# Nanobody variants against ribosomal silencing factor RsfS

The target was ribosomal silencing factor RsfS, from Bacteria candidate phyla.

Target sequence: MEKKVKMIVDAILEKKGLNTVVIDLTEISPFTDYFIITTGISSVQTNAIKENIYRKLKKTYKNVNIEGENAGVWILMDYGDVVVHIFQQEERERYSLESLWADGKVTYIGDEDVS

Starting nanobody, numbered sequentially rather than by an antibody scheme: QVQLQESGGGLVQAGGSLRLSCAASGRTFDLLSMGWYRQAPGKEREFVATISFGGGTKYADSVKGRFTISRDNAKNTVYLQMNSLKPEDTAVYYCAASAHLGSAQRLGGEEYWDYWGQGTQVTVSS

Folding the sequences together gives this model.
């Protein structure tokens, strides 16, 4: 599990994903173990992040369902035990999934502490 | 807590069309995945269609090409457009909702659906 999450996070950071968060849901959800949430500044970047995750994982983790890539404002990559959410900033603020799932264990990846 | 209210059912001739609506209240609709199930007399409830919160769709083979699920997040409503209706489409149609933020392909099992409507009758005469 840590290996899969690390591979996804590394792929996100290679494509300059912003404000990357891992939410550990293992104690509160029977359907998904982790959310990984990140931000791209445009639909080009959100799709580049999605493609890099897909390319890095496809040899080892073959089953994924991808939604939202046409618009590129909120792309979902559903690996079952891990669901990746790739947002543009406005859409990320609108839904605030970190707040909605705050009972999970939240880890911020390489971010700056912002006020 | 989500409350679901179906409408649009009725009697229609074979080959006709109906549009079902399901209005949702009580939680942010944009974060809900929505589905339609149906139950004919004496039969088990069966999957018809689903649309995820992200807009991905899945259909039962028996309705592919004839039925279309869609959503209007501004109106908190999911729709089922039913074209080329057949007598075997006769059933009570149930709206369902899930807050589990998965893809449409994961929404096939009844255990994923947290909320159910009361149903609306669709009758297709020959």
């Amino acid at each position: 599990m840590e290996k899969k999450v690390k591979m996804i996070v590394d792929a996100i950071l290679e494509k300059k994903g912003l404000n990357t968060v891992v939410i550990d849901l293992t104690e509160i959800s029977p359907f998904t173990d982790y959310f990984i949430i990140t931000t791209g500044i445009s639909s080009v970047q959100t799709n580049a992040i999605k493609e890099n995750i897909y390319r890095k994982l496809k040899k080892t983790y073959k089953n994924v369902n991808i939604e939202g890539e046409n618009a590129g404002v909120w792309i979902l990559m559903d690996y079952g035990d891990v669901v990746v959410h790739i947002f543009q900033q406005e859409e990320r603020e609108r839904y605030s999934l970190e707040s909605l799932w705050a009972d999970g264990k939240v880890t911020y990846i390489g971010d700056e502490d912002v006020s | 807590q989500v409350q679901l209210q179906e409408s649009g059912g009725g009697l229609v001739q074979a080959g006709g069309s109906l549009r079902l609506s399901c209005a949702a209240s009580g939680r942010t609709f944009d974060l809900l995945s929505m589905g339609w199930y149906r139950q004919a007399p004496g039969k088990e409830r069966e999957f018809v269609a689903t649309i995820s919160f992200g807009g991905g769709t899945k259909y039962a083979d028996s309705v592919k090409g004839r039925f279309t699920i869609s959503r209007d997040n501004a109106k908190n409503t999911v729709y089922l457009q039913m074209n080329s209706l057949k007598p075997e489409d006769t059933a009570v149609y149930y709206c369902a909702a899930s807050a589990h933020l998965g893809s449409a392909q994961r929404l096939g099992g009844e255990e994923y659906w947290d909320y159910w409507g009361q149903g609306t009758q669709v009758t297709v005469s020959s």

All structures and outcomes here were predicted rather than measured, and real binding may differ.

## CDR2 and CDR1 around the target's W74

The first design carried F53->V in the binder's CDR2, a mutation predicted to be advantageous. F53 had rested against the target's strand residues W74, L76 and H85, whereas the smaller valine reached only W74. Lost contacts do not explain a gain, although a compact hydrophobic side chain may have been easier to accommodate than a ring. V53 was carried forward in the best design so far.

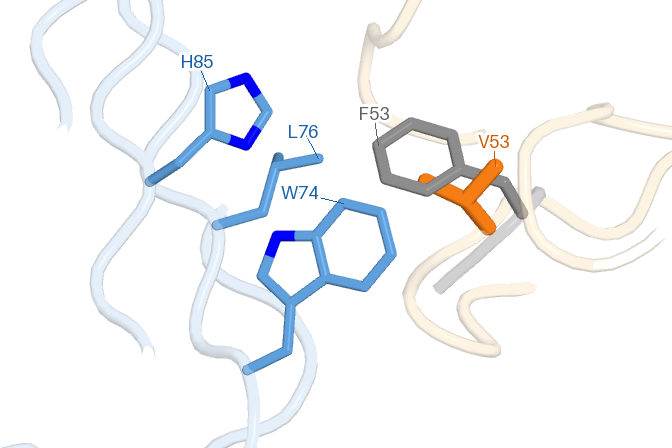
F53->V is shown with the old side chain in gray, the new one in orange, and the target's W74, L76 and H85 in blue. Throughout, dashed lines are the polar contacts of just the one model drawn; the text goes by what most predictions agree on, which may be fewer bonds.

In CDR1, L31->K was expected to hurt badly compared with the best design so far. The leucine had lain against the aromatic rings of the target's W74 and Y95, and with lysine the binder could not be placed reliably. A charged group is costly to shield from water, which probably made it a poor match for this patch. L31 stayed.

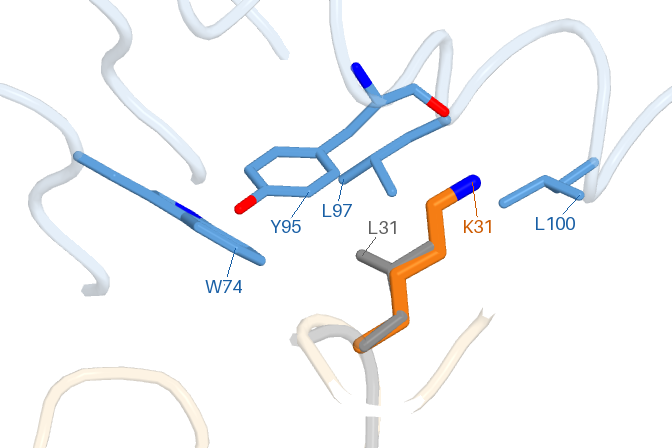
L31->K is laid onto the earlier design's pose, beside the target's W74, Y95, L97 and L100.

## CDR3 along the target's D78 and F31

The CDR3 mutation R106->L was predicted to be damaging. Arginine had formed a salt bridge with the target's D78, lain against D78 and G80, and made hydrogen bonds to T32 and the backbone of F31 and G80. Leucine has neither the charge nor the side-chain donors for those bonds, a likely reason why this design's position on the target became uncertain. R106 was retained.

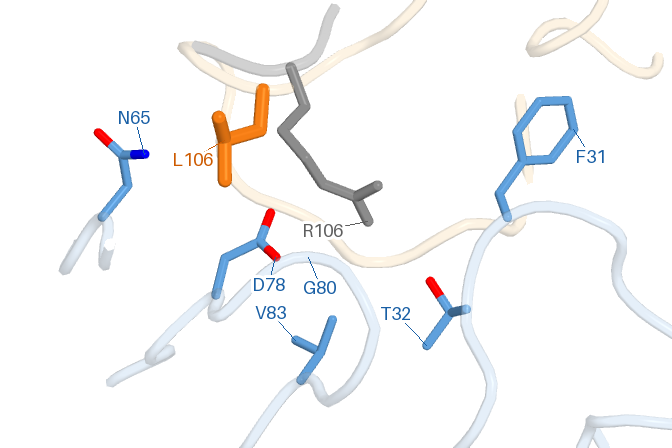
R106->L appears among the target's F31, T32, N65, D78, G80 and V83.

Another design introduced S103->Y in the same loop and was expected to hurt severely. The serine had nestled against the target's N65, E67 and D78, with both side-chain and backbone hydrogen bonds to D78. No dependable arrangement emerged for the tyrosine design. Tyrosine also has a hydroxyl, but holds it at the far end of a large ring, probably too far out to replace that of serine. S103 was kept.

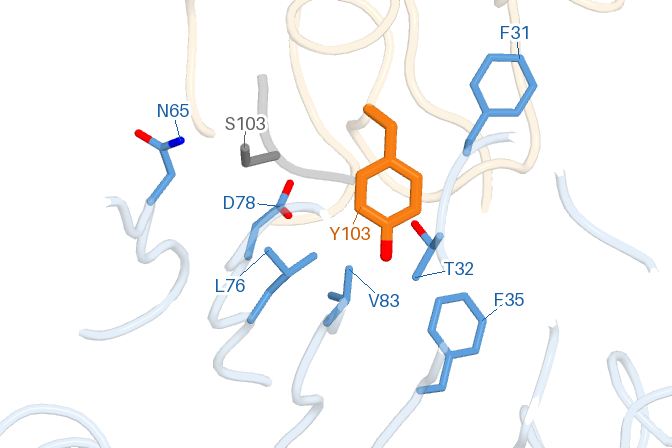
S103->Y is overlaid on the earlier design's pose, with target residues including N65, L76 and D78.

E111->Y, further along CDR3, was predicted to be highly damaging. In the best design so far, the glutamate touched the target's loop residue F31. A tyrosine might seem a natural partner for that ring, yet the complex could no longer be modelled with confidence. The old contact does not explain so large an effect, and E111 remained.

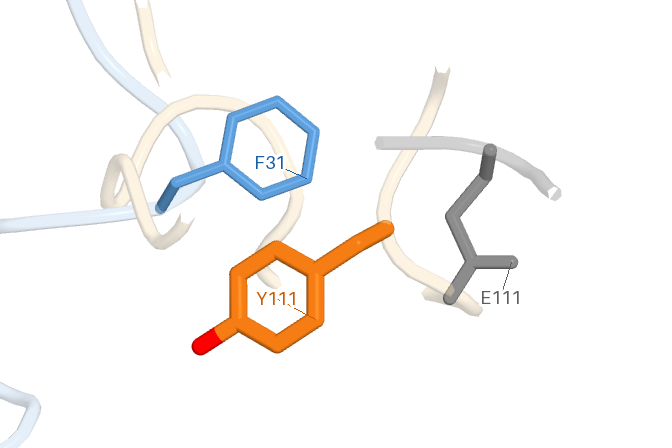
E111->Y is superimposed on the earlier design's pose next to the target's F31.

Back at binder position 103, S103->D was expected to hurt greatly. Serine's hydrogen bonding to the target's D78 gave way to an uncertain placement. Aspartate is much smaller than tyrosine, but would bring a negative charge close to the target's acidic E67 and D78. Repulsion may have contributed, though both substitutions were also consistent with a need for serine's small size and hydroxyl. The mutation was dropped.

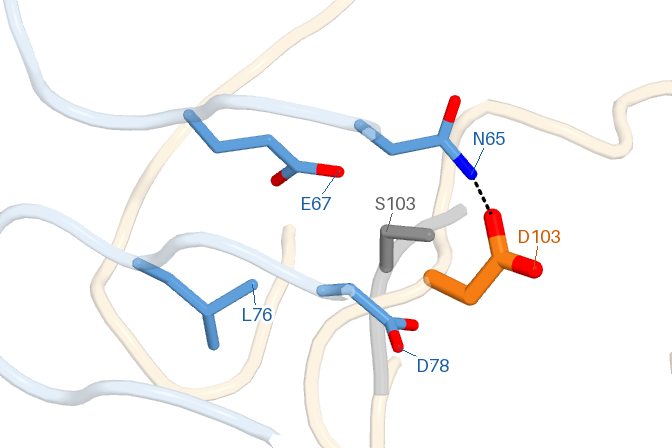
S103->D is drawn with the target's N65, E67, L76 and D78.

The design with H100->V in CDR3 was predicted to be damaging. Histidine had leaned on the target's F31, while the valine design had no trustworthy position from which to read contacts. A flat ring can meet phenylalanine across a broad surface, and short, branched valine may have lacked the reach or shape to do the same. H100 stayed in place.

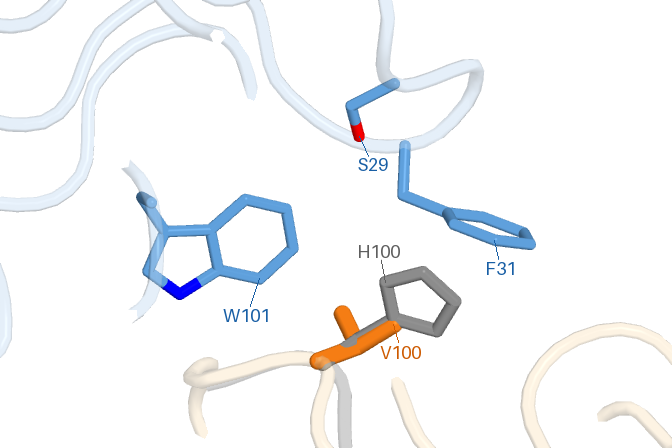
H100->V is seen near the target's S29, F31 and W101.

## The target's helical surface and neighbouring strands

D30->A in CDR1 was predicted to be tolerated, leaving the design about level with the best design so far. Aspartate had made a salt bridge to the target's R94 and a hydrogen bond to Y95, both helical residues. Alanine kept only the packing against Y95, and elsewhere the binder's L101 lost touch with the target's H85. Polar bonds compete with water, so these may have added little overall. With no clear gain from alanine, D30 was kept.

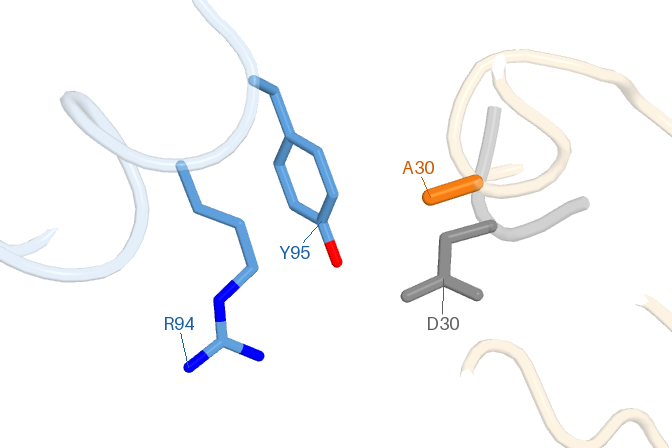
D30->A is shown alongside the target's R94 and Y95.

In CDR3, L101->F was expected to hurt. Leucine had fitted against the target's strand residues F35 and H85 and its helical L97, but the phenylalanine design could not be positioned with confidence. Both side chains are hydrophobic, so the likelier difficulty was the bulk and rigidity of the ring. The binder retained L101.

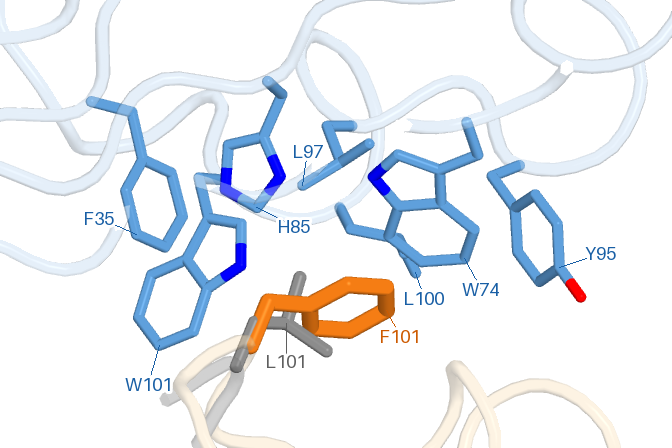
L101->F is surrounded by target residues including F35, H85, L97 and W101.

The CDR2 mutation G54->N was predicted to be tolerated. Glycine had only grazed the target's E67 and G68. Asparagine lay against E67, W74 and L76 and formed a hydrogen bond to the backbone of W74, while the binder's L31 lost its own contact with W74. The gains and the loss may have cancelled, a reminder that a better-connected residue need not make a better design. The mutation was not carried forward.

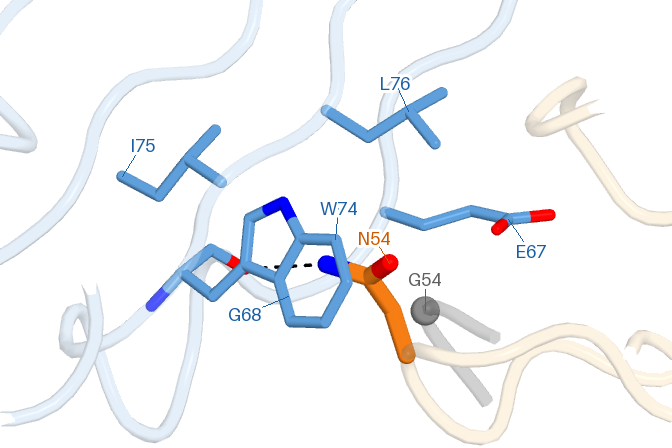
G54->N appears with the target's E67, G68, W74, I75 and L76.

With L101->I in CDR3, the change was expected neither to help nor to hurt. Isoleucine preserved the contacts with the target's H85 and L97 but gave up F35. The binder's R106 also exchanged its hydrogen bonds to the target's T32 and F31 backbone for bonds to the backbone of N63 and D78, and the binder's L31 lost contact with the target's W74. An aliphatic side chain of leucine's size seemed acceptable here, but offered no advantage, so L101 stayed.

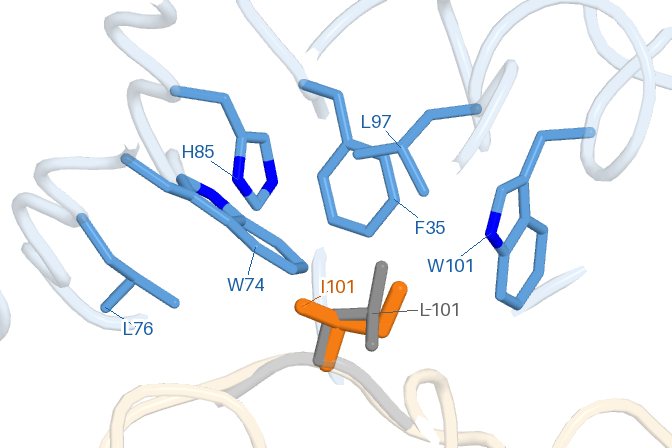
L101->I is pictured among the target's F35, W74, L76, H85, L97 and W101.

## CDR2 near the target's E67, and the middle of CDR3

S52->Y in CDR2 was predicted to be severely damaging. Serine had made a hydrogen bond to the target's strand residue E67, and tyrosine left the binder without a reliable placement. A short hydroxyl side chain suits a nearby carboxylate, whereas the ring probably overshot that partner or crowded the loop. S52 was retained.

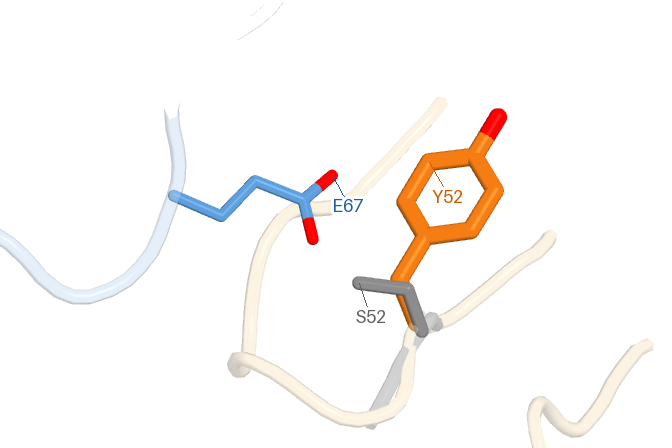
S52->Y is laid over the earlier design's pose beside the target's E67.

Nearby, the binder mutation G54->S was expected to hurt. Serine gained a hydrogen bond to the target's E67, where glycine had only brushed E67 and G68, so the contacts do not account for the result. Nor does simple crowding, since the larger asparagine had been tolerated. Position 54 remained glycine.

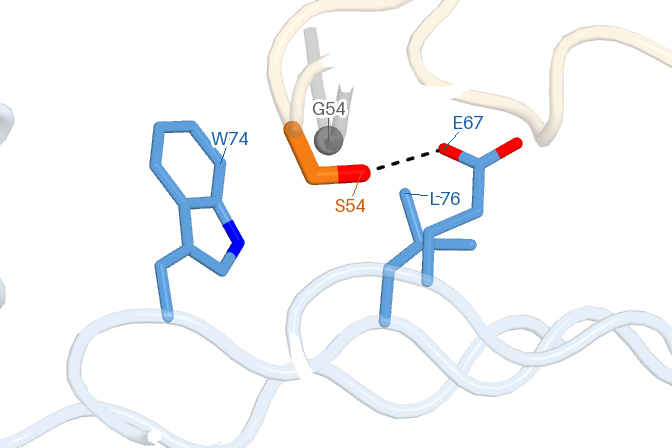
G54->S is drawn near the target's E67, W74 and L76.

In CDR3, L101->Y was predicted to be very damaging. Leucine's packing against the target's F35, H85 and L97 was replaced by no dependable arrangement. Isoleucine had been tolerated and phenylalanine had hurt, which together suggested a site sized for an aliphatic side chain. Tyrosine may have added the cost of burying a hydroxyl to that of fitting a ring, and it was set aside.

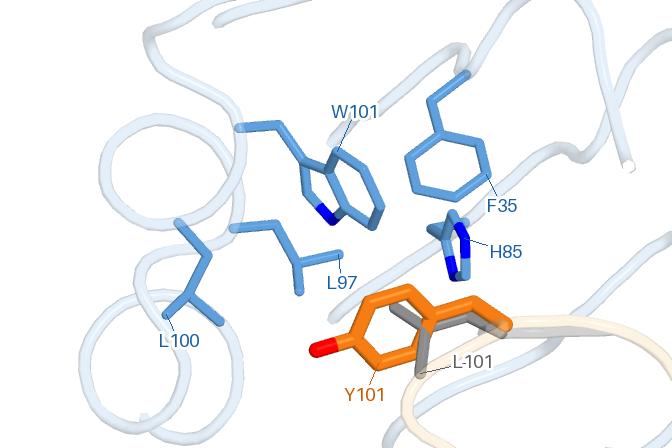
L101->Y is shown with the target's F35, H85, L97, L100 and W101.

The next design carried S103->F, which was expected to hurt substantially. Phenylalanine cannot reproduce serine's side-chain hydrogen bond to the target's D78, and the binder's position again became uncertain. Tyrosine, aspartate and phenylalanine differ widely in polarity, yet all fared far worse than serine. The simplest inference was that this spot called for a small, neutral hydrogen-bond donor, and S103 stayed.

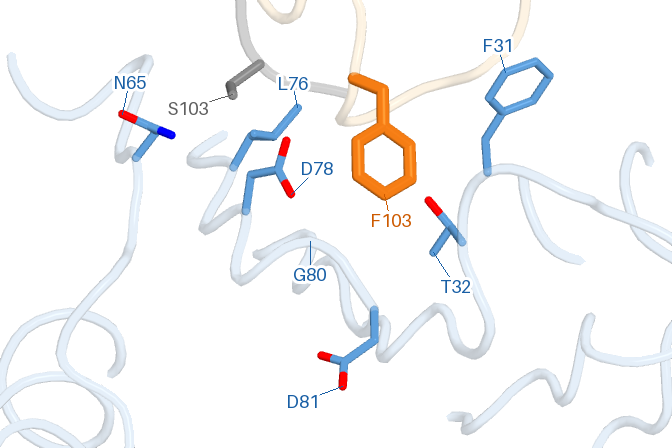
S103->F is overlaid on the earlier design's pose, among target residues including N65, L76, D78 and G80.

At the adjacent CDR3 position, G102->I was predicted to be strongly advantageous. Glycine had made only glancing contact with the target's L76 and D78. Isoleucine extended that reach to T32 and V83, but its contacts were still faint and do not by themselves explain so large a gain. It may have partly filled a gap, or restricted a flexible loop between the binder's L101 and S103. I102 joined V53 in the best design so far.

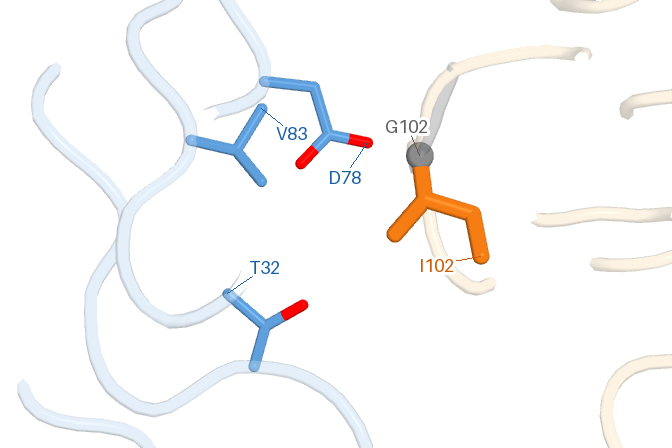
G102->I appears beside the target's T32, D78 and V83.

On that background, G55->Y in CDR2 was expected to help. Glycine had just skimmed the target's E67, and tyrosine made no consistent contact with the target at all. The interface contacts therefore gave no explanation, although an effect on the shape of CDR2 was possible. Y55 was carried forward.

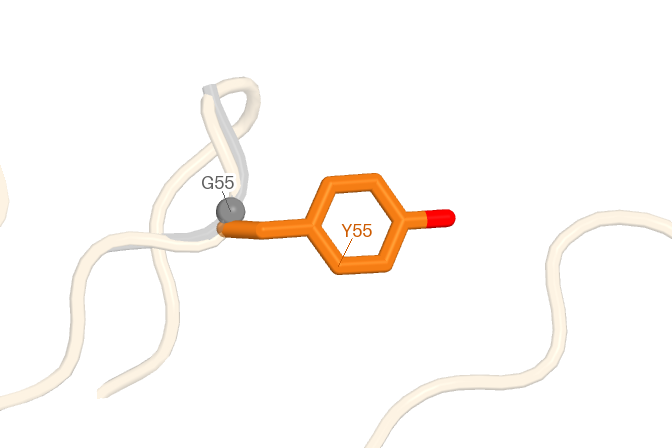
G55->Y is shown with no target residue close enough to be drawn.

## The interface as a whole

The best design overall combined F53->V, G102->I and G55->Y. It was predicted to be far better than the starting nanobody, and its interface was modelled with confidence.

Final sequence: QVQLQESGGGLVQAGGSLRLSCAASGRTFDLLSMGWYRQAPGKEREFVATISVGYGTKYADSVKGRFTISRDNAKNTVYLQMNSLKPEDTAVYYCAASAHLISAQRLGGEEYWDYWGQGTQVTVSS

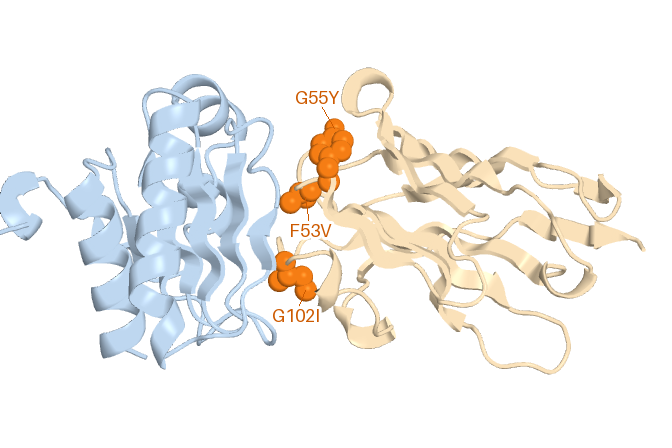
The whole final complex is shown with the target in pale blue, the binder in pale orange, and the changed side chains V53, Y55 and I102 as orange spheres.

The predictions favored a binder whose CDR3 met the target's D78 with a small hydroxyl at position 103 and an arginine at 106. Next to these, they favored leucine or isoleucine at 101, facing the target's H85 and L97, and isoleucine over glycine at 102. The binder's H100 and E111, both against the target's F31, were each preferred to the one replacement tried.

In the other loops, the predictions favored a hydrophobic leucine at 31 against the target's W74 and Y95, serine at 52 to bond with the target's E67, and valine over phenylalanine at 53. Tyrosine at 55 was preferred without a clear partner. Position 30 accepted alanine despite losing a salt bridge, and position 54 accepted asparagine but not serine.

The changes to avoid, according to these predictions, were aromatic rings at binder positions 52, 101, 103 and 111, a positive charge at 31, a negative charge at 103, and aliphatic replacements for H100 or R106.